# Shaping a nanobody against butyrophilin-like protein 9

The target is the B30.2/SPRY domain of mouse butyrophilin-like protein 9: DWRRSEGQAEWRAAQQYAADVTLDPATAHPSLEVSNNGKTVSSRLGVPSIAAGDPQRFSEQTCVLSRERFSSGRHYWEVHVGRRSRWFLGACLESVERSGPARLSPAAGYWVMGLWNRCEYFVLDPHRVALALRVPPRRIGVLLDYEAGKLSFFNVSDGSHIFSFTDTFSGALRAYLRPRAHDGSEHPDPMTICSLPVRG

The starting binder is a nanobody: QLQLVESGGGLVQPGGSLRLSCEASGFTYSTNEMGWYRQAPGKQRELVAYIINPSRIIYADSVKGRFTISRDNAKNTVYLQMNSLRPEDTAIYYCAKLIEHPDIGDYYYWGKGTPVTVSS

Predicted starting complex, target first:
């Protein structure tokens, strides 16, 4: 199938733009813990926290941003999601509001893929658009092509292309990881930005 | 319309008791997680008691043994039984509920609060 081959070639090409992405704990919602030298984020069980008034920190959204800010070029990162039952990941504008809930759509400055209820994969564009994935992803690749206005998602488990947003970016973008609040079930897998060989 | 309505606050003597109620209405995408926070004048809002599910309840150390949280799912209501009240329990008490919205994601929704004053 030429579409599958094209997607895999696109994924292989994206890897040359690997970026060393780390999470910024100063942006993390108080219910989240950033660990592993800024590579891993997990939800704390059962204790909702009140933000301490730090303007960079998300007070309602249970998410964290990368330290890295992208305003040009091509950048690729991979996120290990394991068997978590709920999450969002992608990118957002640095300028998004840190207080209050927000619709996670491109018009609000978000370009995200998500998982709901263990098996419902989607993007928000602007409402939920269901994705039919052949293989459940354990690791998601994300390619930002700033000049092209394109943010693409790949299933690293089988090398397939999942979805691409096309837009016009105007402002710095940061990686967006949202493991979501803990629901009282067993300890779910954390979300981890994978260490990739970075090329010049 | 989403609402968390707290009630049951008031003026009470030290050593007395109050029972707070928080009735939730209009929530479509909510979880069963609910709890109580309080905020005294000039202080930050702090956790008091929180119910994740029937077997997982969290209390602040300062209220353990004196306060009991419970839930009536049929009435969509959470309660806080406050016994052996002290002047330092004086605060506005807020109800909170975890919401999981498909387009917004998860966030905590807050009631408007009910004042509790413990003084002679």
């Amino acid at each position: 199938d030429w579409r599958r081959s094209e997607g895999q070639a696109e994924w292989r090409a994206a890897q040359q733009y690997a970026a060393d992405v780390t999470l910024d704990p100063a942006t993390a919602h108080p219910s989240l813990e950033v660990s592993n030298n800024g590579k891993t984020v997990s939800s704390r069980l059962g204790v909702p926290s009140i933000a301490a008034g730090d303007p960079q920190r998300f007070s309602e959204q249970t998410c964290v941003l990368s330290r890295e800010r992208f305003s040009s070029g091509r950048h690729y990162w991979e996120v290990h999601v394991g068997r978590r039952s709920r999450w969002f990941l992608g990118a957002c504008l640095e300028s998004v509001e840190r207080s209050g809930p927000a619709r996670l759509s491109p018009a609000a400055g978000y370009w995200v893929m998500g998982l709901w209820n263990r098996c419902e994969y989607f993007v928000l564009d602007p409402h939920r658009v269901a994705l039919a994935l052949r293989v459940p992803p354990r690791r998601i690749g994300v390619l930002l092509d700033y000049e092209a206005g394109k943010l693409s998602f790949f299933n690293v488990s089988d090398g397939s292309h999942i979805f691409s947003f096309t837009d016009t970016f105007s402002g710095a973008l940061r990686a967006y990881l949202r493991p979501r609040a803990h629901d009282g079930s067993e300890h779910p897998d954390p979300m981890t930005i994978c260490s990739l060989p970075v090329r010049g | 319309q989403l609402q968390l309505v707290e009630s049951g606050g008031g003026l009470v003597q030290p050593g007395g008791s109050l029972r707070l109620s928080c009735e939730a209405s209009g929530f479509t995408y909510s979880t069963n997680e609910m709890g109580w926070y309080r905020q005294a004048p000039g202080k930050q809002r702090e956790l008091v008691a929180y119910i994740i599910n029937p077997s997982r309840i969290i209390y602040a150390d300062s209220v353990k043994g004196r306060f009991t949280i419970s839930r009536d799912n049929a009435k969509n209501t959470v309660y806080l039984q406050m016994n052996s009240l002290r002047p330092e329990d004086t605060a506005i008490y807020y109800c909170a509920k975890l919401i999981e919205h498909p387009d917004i994601g998860d966030y905590y929704y807050w009631g408007k609060g009910t004042p509790v004053t413990v003084s002679s």

The site combines exposed target loops with strands bearing Arg86, Trp116 and Arg178. The binder's framework and CDR2 meet the target loop around Leu45 to Ile50, while CDR3 reaches across the strands. Numbering is sequential along each chain and follows no antibody scheme. All structures and binding outcomes here are computed predictions, not measurements.

## The CDR3 loop and CDR1

Round 1. Problem: Binder Gly105 only grazes target Phe88, Arg178 and Arg180. What does swapping Gly105 to Gln do?

Solution: The predicted effect is negative, and the starting design stays. The binder has no reliable placement, so there are no new contacts to read. This spot may lack room for a side chain.

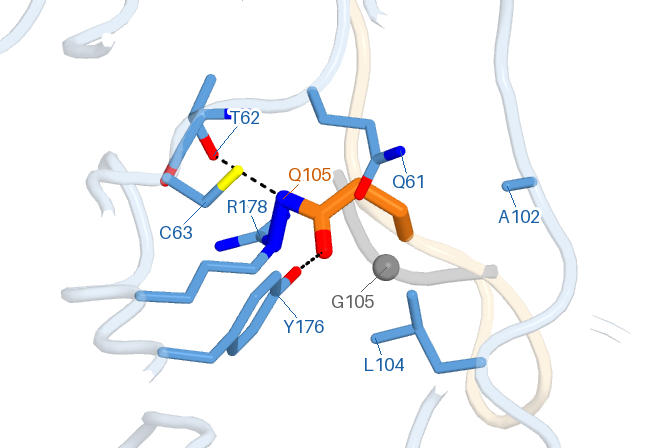
Gly105 to Gln, with the old side chain gray, the new one orange and target residues, including Thr62, Leu104 and Arg178, blue. Each close-up shows one of several predicted models, with close polar atoms joined by dashes; the description keeps to bonds found in a majority of the models.

Round 2. Problem: Binder His101 brushes target Trp116 and Arg180, while binder Asp103 makes a salt bridge with target Arg103 and a backbone hydrogen bond with target Leu104. How do His101 to Tyr and Asp103 to Trp fare together?

Solution: Predicted affinity is lower, and neither is kept. The modelled arrangement is uncertain. The lost negative charge or the added bulk could be responsible, but the two swaps cannot be separated.

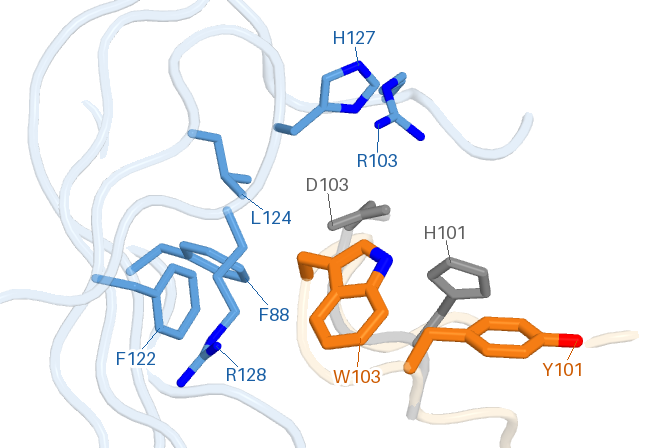
His101 to Tyr and Asp103 to Trp, with target Phe88, Arg103, Leu124 and Arg128.

Round 3. Problem: Binder Gly105 to Ala adds a methyl group where glycine skims target Phe88, Arg178 and Arg180. What follows?

Solution: The swap has a negative predicted effect, so glycine remains. No dependable pose emerges. Sensitivity to so small an addition suggests a tight space, or a backbone shape that glycine adopts most easily.

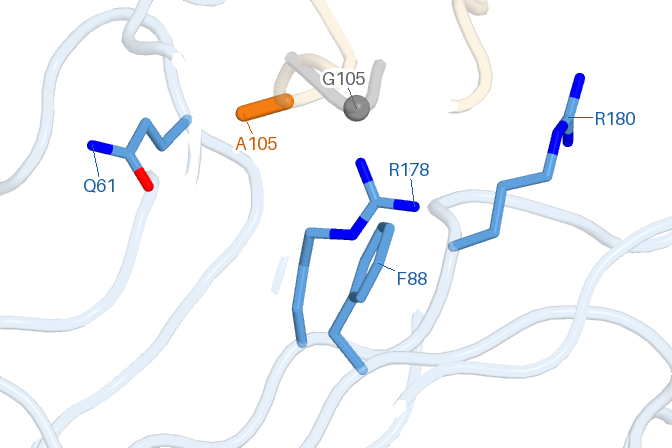
Gly105 to Ala, with target Gln61, Phe88, Arg178 and Arg180.

Round 4. Problem: Binder Thr31, in CDR1, has no lasting target contact. Binder Glu100, in CDR3, forms a salt bridge with target Arg86 and rests against target Trp116. What comes of Thr31 to Ser with Glu100 to Ile?

Solution: Predicted affinity is much higher, making this the best design so far. Binder Ser31 still has no steady partner, while Ile100 lies against target Arg86 and Trp116. A nonpolar side chain may suit the tryptophan ring and arginine's hydrocarbon stem, though this round alone cannot assign credit. Elsewhere, binder Tyr37 moves its hydrogen bond from target Pro48 to Val47, and binder Ile58 shifts from target Gly46 to Leu45.

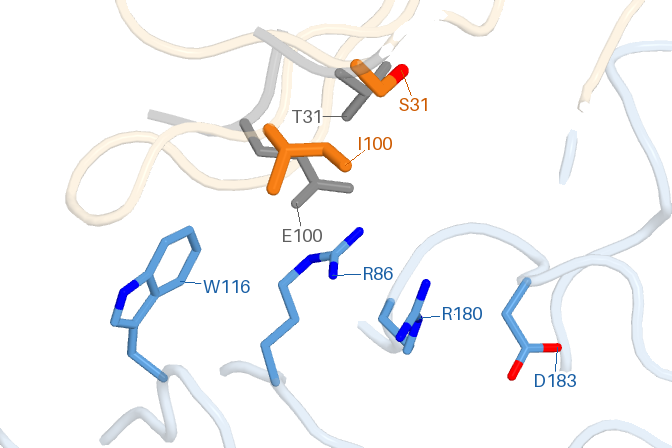
Thr31 to Ser and Glu100 to Ile, with target Arg86, Trp116, Arg180 and Asp183.

Round 5. Problem: Binder Ile100 sits against target Arg86 and Trp116. What happens with Ile100 to Glu while binder Ser31 stays?

Solution: The predicted effect is strongly negative, and isoleucine is retained. The binder can no longer be placed with confidence. Serine alone does not deliver the earlier gain, which points to position 100, where nonpolar contact seems worth more than a possible salt bridge.

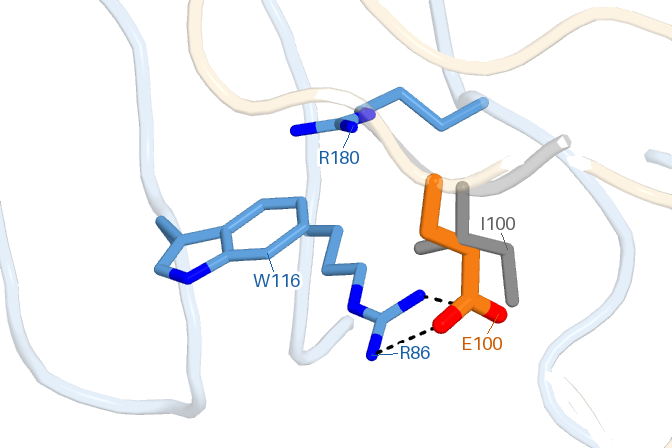
Ile100 to Glu, with target Arg86, Trp116 and Arg180.

Round 6. Problem: Binder Ile104 touches target Pro101 and Ala102, and its backbone hydrogen-bonds to target Arg178. How does Ile104 to Glu fare?

Solution: Predicted affinity is far lower, so the swap is dropped. There is no trustworthy pose to explain why. One possibility is that a charged group pays too much for shedding water beside these nonpolar residues.

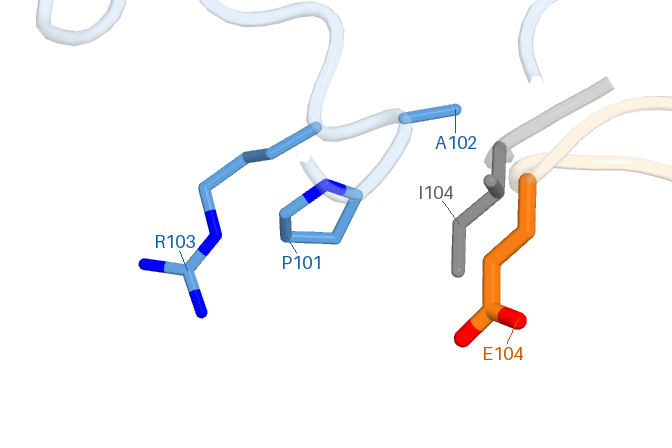
Ile104 to Glu, with target Pro101, Ala102 and Arg103.

## CDR2, CDR1 and the loops they face

Round 7. Problem: Binder Ile58, in CDR2, leans on target Leu45. What is the effect of Ile58 to Asn?

Solution: The predicted effect is large and negative, and Ile58 stays. Asparagine finds no steady partner, although binder Tyr50 now touches target Leu45. The small polar amide probably cannot replace the contact between two hydrophobic side chains.

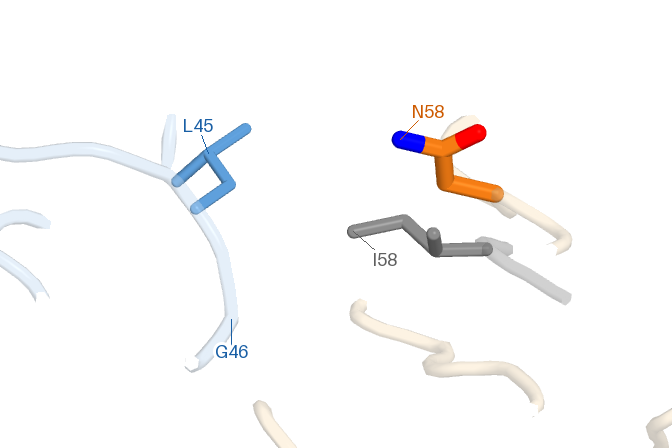
Ile58 to Asn, with target Leu45 and Gly46.

Round 8. Problem: Glutamine is one carbon longer than asparagine. What does binder Ile58 to Gln do at the same contact with target Leu45?

Solution: Against the best design so far, predicted affinity is much lower, and the swap is discarded. Glutamine holds no lasting contact, and binder Ile52 loses target Leu45 as binder Tyr50 gains it. Both amides fare poorly, suggesting that hydrophobic character matters more than reach.

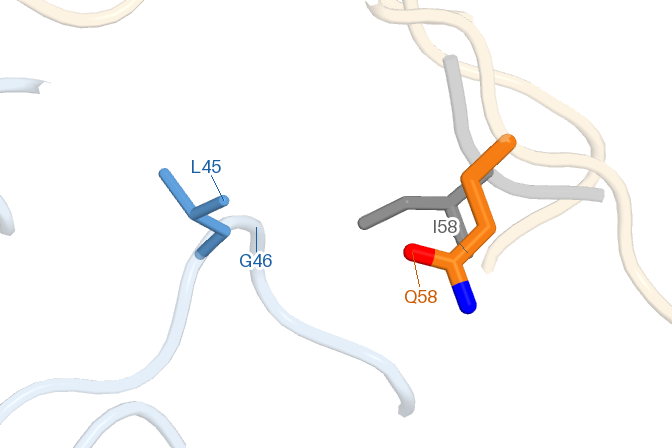
Ile58 to Gln, with target Leu45 and Gly46.

Round 9. Problem: Binder Glu33, in CDR1, makes only glancing contact with target His182. What follows from Glu33 to Gln?

Solution: Predicted affinity is higher, and Gln33 joins the best design so far. It hydrogen-bonds to the backbone of target His182, while binder Ile52 gains contact with target Asp183. Unlike glutamate, the amide can donate a hydrogen bond, and it may also relieve repulsion from that aspartate.

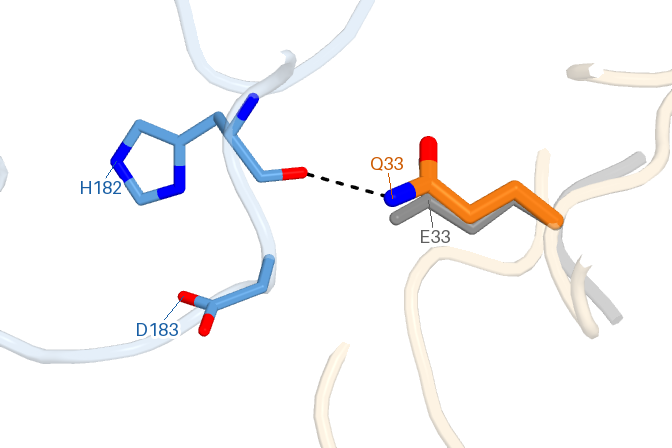
Glu33 to Gln, with target His182 and Asp183.

Round 10. Problem: Binder Arg56, in CDR2, lies against target Leu45 and hydrogen-bonds to the backbone of target Gly184. How does Arg56 to Asn compare?

Solution: Predicted affinity is essentially unchanged, and arginine stays. Asparagine keeps the hydrogen bond but gives up the leucine contact, suggesting that arginine's length and charge add little here.

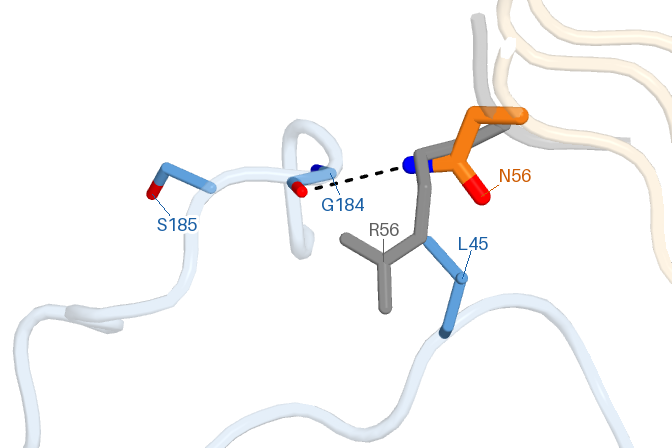
Arg56 to Asn, with target Leu45, Gly184 and Ser185.

## CDR3 and the target's arginines

Round 11. Problem: Binder Asp106 forms a salt bridge with target Arg86, and both touches and hydrogen-bonds to target Ala181. Its backbone bonds to target Thr62 and Arg178. What does Asp106 to Gln do?

Solution: The predicted effect is negative, so aspartate remains. Glutamine hydrogen-bonds to target Thr62 and Arg86 and to the backbones of target Pro179 and Ala181, but the salt bridge is gone. Among these arginines, a negative charge appears more valuable than added neutral bonds.

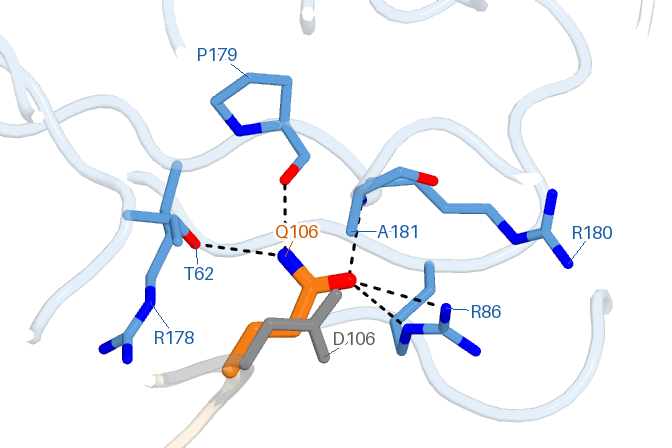
Asp106 to Gln, with target Thr62, Arg86, Arg178 and Ala181.

Round 12. Problem: Binder Ile104 contacts target Pro101 and Ala102, with its backbone bonded to target Arg178. What comes of Ile104 to Gln?

Solution: The predicted effect is positive, and Gln104 is carried forward. It lets go of target Pro101 but keeps Ala102 and Arg178. Backbone hydrogen bonds form between binder Asp103 and target Leu104, and between binder Asp106 and target Thr62, so the loop may be settling more closely. Since glutamate has nearly the same shape, its charge is the likely trouble in round 6.

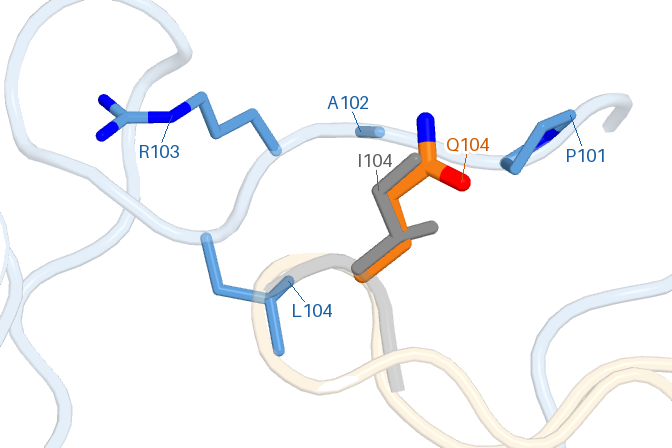
Ile104 to Gln, with target Pro101, Ala102, Arg103 and Leu104.

Round 13. Problem: Binder Asp106 pairs with target Arg86 and bonds to target Thr62, Arg178 and Ala181. How does Asp106 to Ser fare?

Solution: Lower predicted affinity leaves aspartate in place. Serine keeps the backbone bonds to target Thr62 and Arg178 and adds a side-chain bond to that threonine, but loses target Arg86 and Ala181. As with glutamine, the missing charge is a plausible cause.

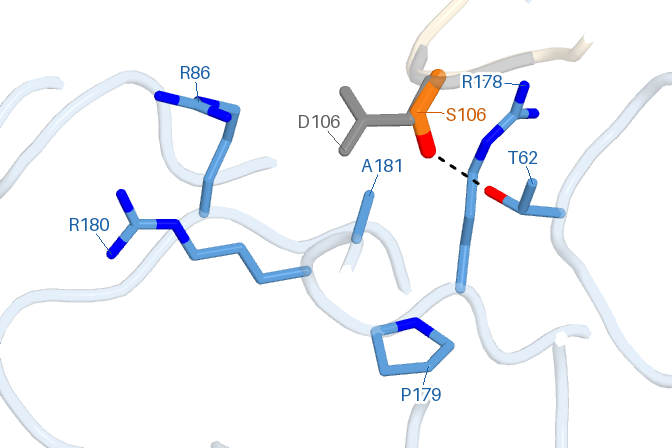
Asp106 to Ser, with target Thr62, Arg86, Arg178 and Ala181.

Round 14. Problem: Binder Asp106 has those same partners, while binder Tyr108 rests on target His29, Val47 and Thr62 and shares a backbone bond with target Glu60. What do Asp106 to Ala and Tyr108 to Trp do together?

Solution: Their predicted effect is strongly negative, and neither is kept. Alanine retains only its backbone bonds to target Thr62 and Arg178. Tryptophan keeps tyrosine's contacts except target Thr62. The lost salt bridge probably contributes, but the larger ring's share is unknown.

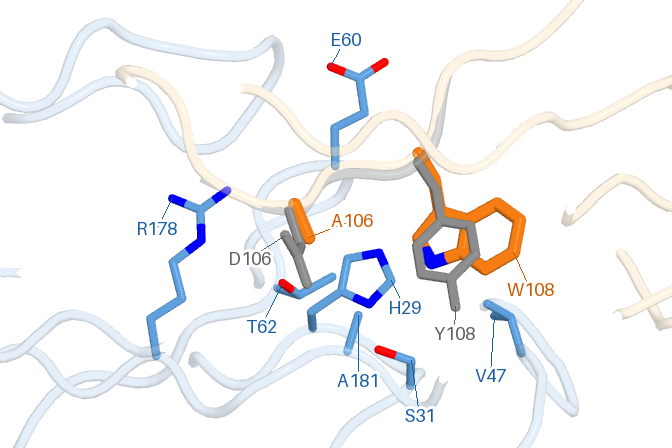
Asp106 to Ala and Tyr108 to Trp, with target His29, Val47, Glu60, Thr62 and Arg178.

Round 15. Problem: Binder Gly105 now lightly brushes target Phe88, Leu104 and Arg178. What happens with Gly105 to Leu?

Solution: Predicted affinity is far lower, and glycine stays. Leucine reaches target Pro101 and the binder shifts. CDR3 gains bonds to target Arg180, but binder Asp103 loses its bonds to target Arg103 and Leu104, and binder Arg45 no longer presses on target Ile50. Taken with alanine and glutamine, this suggests that a side chain here unseats the loop.

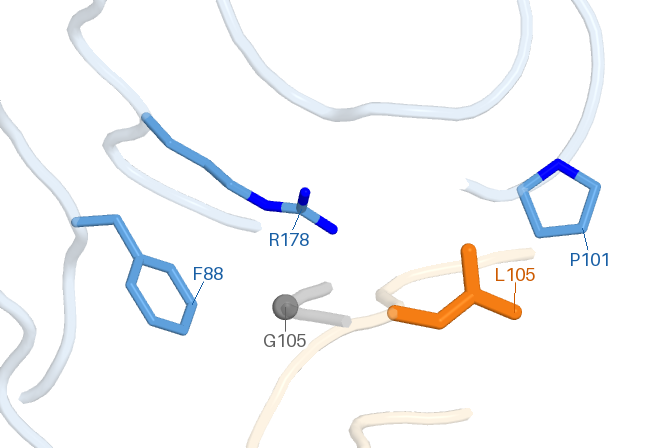
Gly105 to Leu, with target Phe88, Pro101 and Arg178.

Round 16. Problem: Binder Ile100 meets target Arg86 and Trp116, and binder Tyr108 meets target His29, Val47, Glu60 and Thr62. What follows from Ile100 to Val with Tyr108 to Arg?

Solution: The pair has a large negative predicted effect and is set aside. Valine keeps both partners, whereas arginine loses the backbone bond to target Glu60 and merely skims target Val47 and Pro48. Binder Arg45 also loses its backbone bond to target Ile50. The contacts cast suspicion on losing the aromatic ring, though neither swap is tested alone.

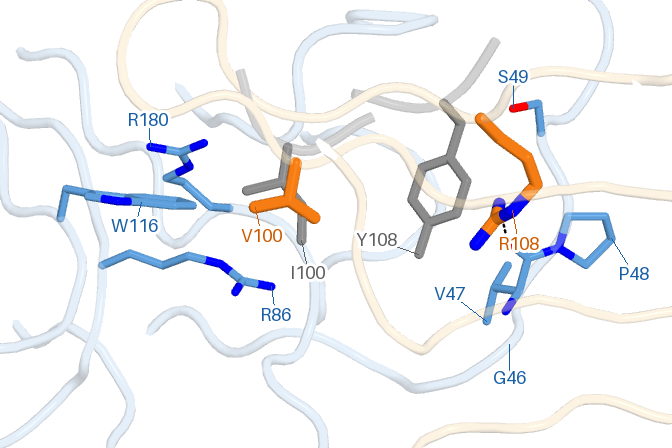
Ile100 to Val and Tyr108 to Arg, with target Val47, Pro48, Arg86 and Trp116.

## The whole interface

The best design overall comes from round 12 and carries Thr31 to Ser, Glu33 to Gln, Glu100 to Ile and Ile104 to Gln. Its interface is confidently modelled, and its predicted affinity is much higher than the starting design's.

Its sequence is: QLQLVESGGGLVQPGGSLRLSCEASGFTYSSNQMGWYRQAPGKQRELVAYIINPSRIIYADSVKGRFTISRDNAKNTVYLQMNSLRPEDTAIYYCAKLIIHPDQGDYYYWGKGTPVTVSS

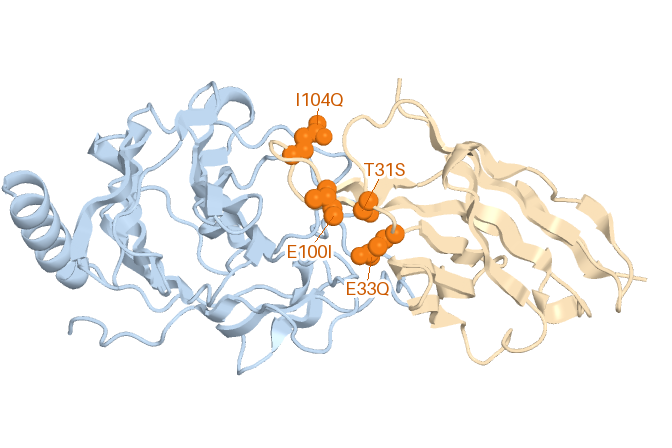
The whole final complex, with the target pale blue, the binder pale orange and side chains that differ from the start as orange spheres.

The predictions favor a CDR3 with nonpolar Ile100 against target Trp116 and Arg86, neutral Gln104, glycine at 105, and negatively charged Asp106 paired with target Arg86. They also support keeping binder Asp103, which pairs with target Arg103 and Arg128, and binder Tyr108, although both are changed only in double swaps.

Outside CDR3, they favor hydrophobic Ile58 against target Leu45 and a neutral hydrogen-bonding Gln33 beside target His182. Binder position 56 accepts arginine or asparagine. The binder's framework residues Tyr37, Gln44, Arg45 and Trp110 hold the target loop from Val47 to Ala51, but remain untested.

For higher predicted affinity, avoid a side chain at binder position 105, polar amides at 58, a neutral replacement at 106, and glutamate at 33, 100 or 104. Although the site is rich in arginine, it appears to reward negative charge only in particular places.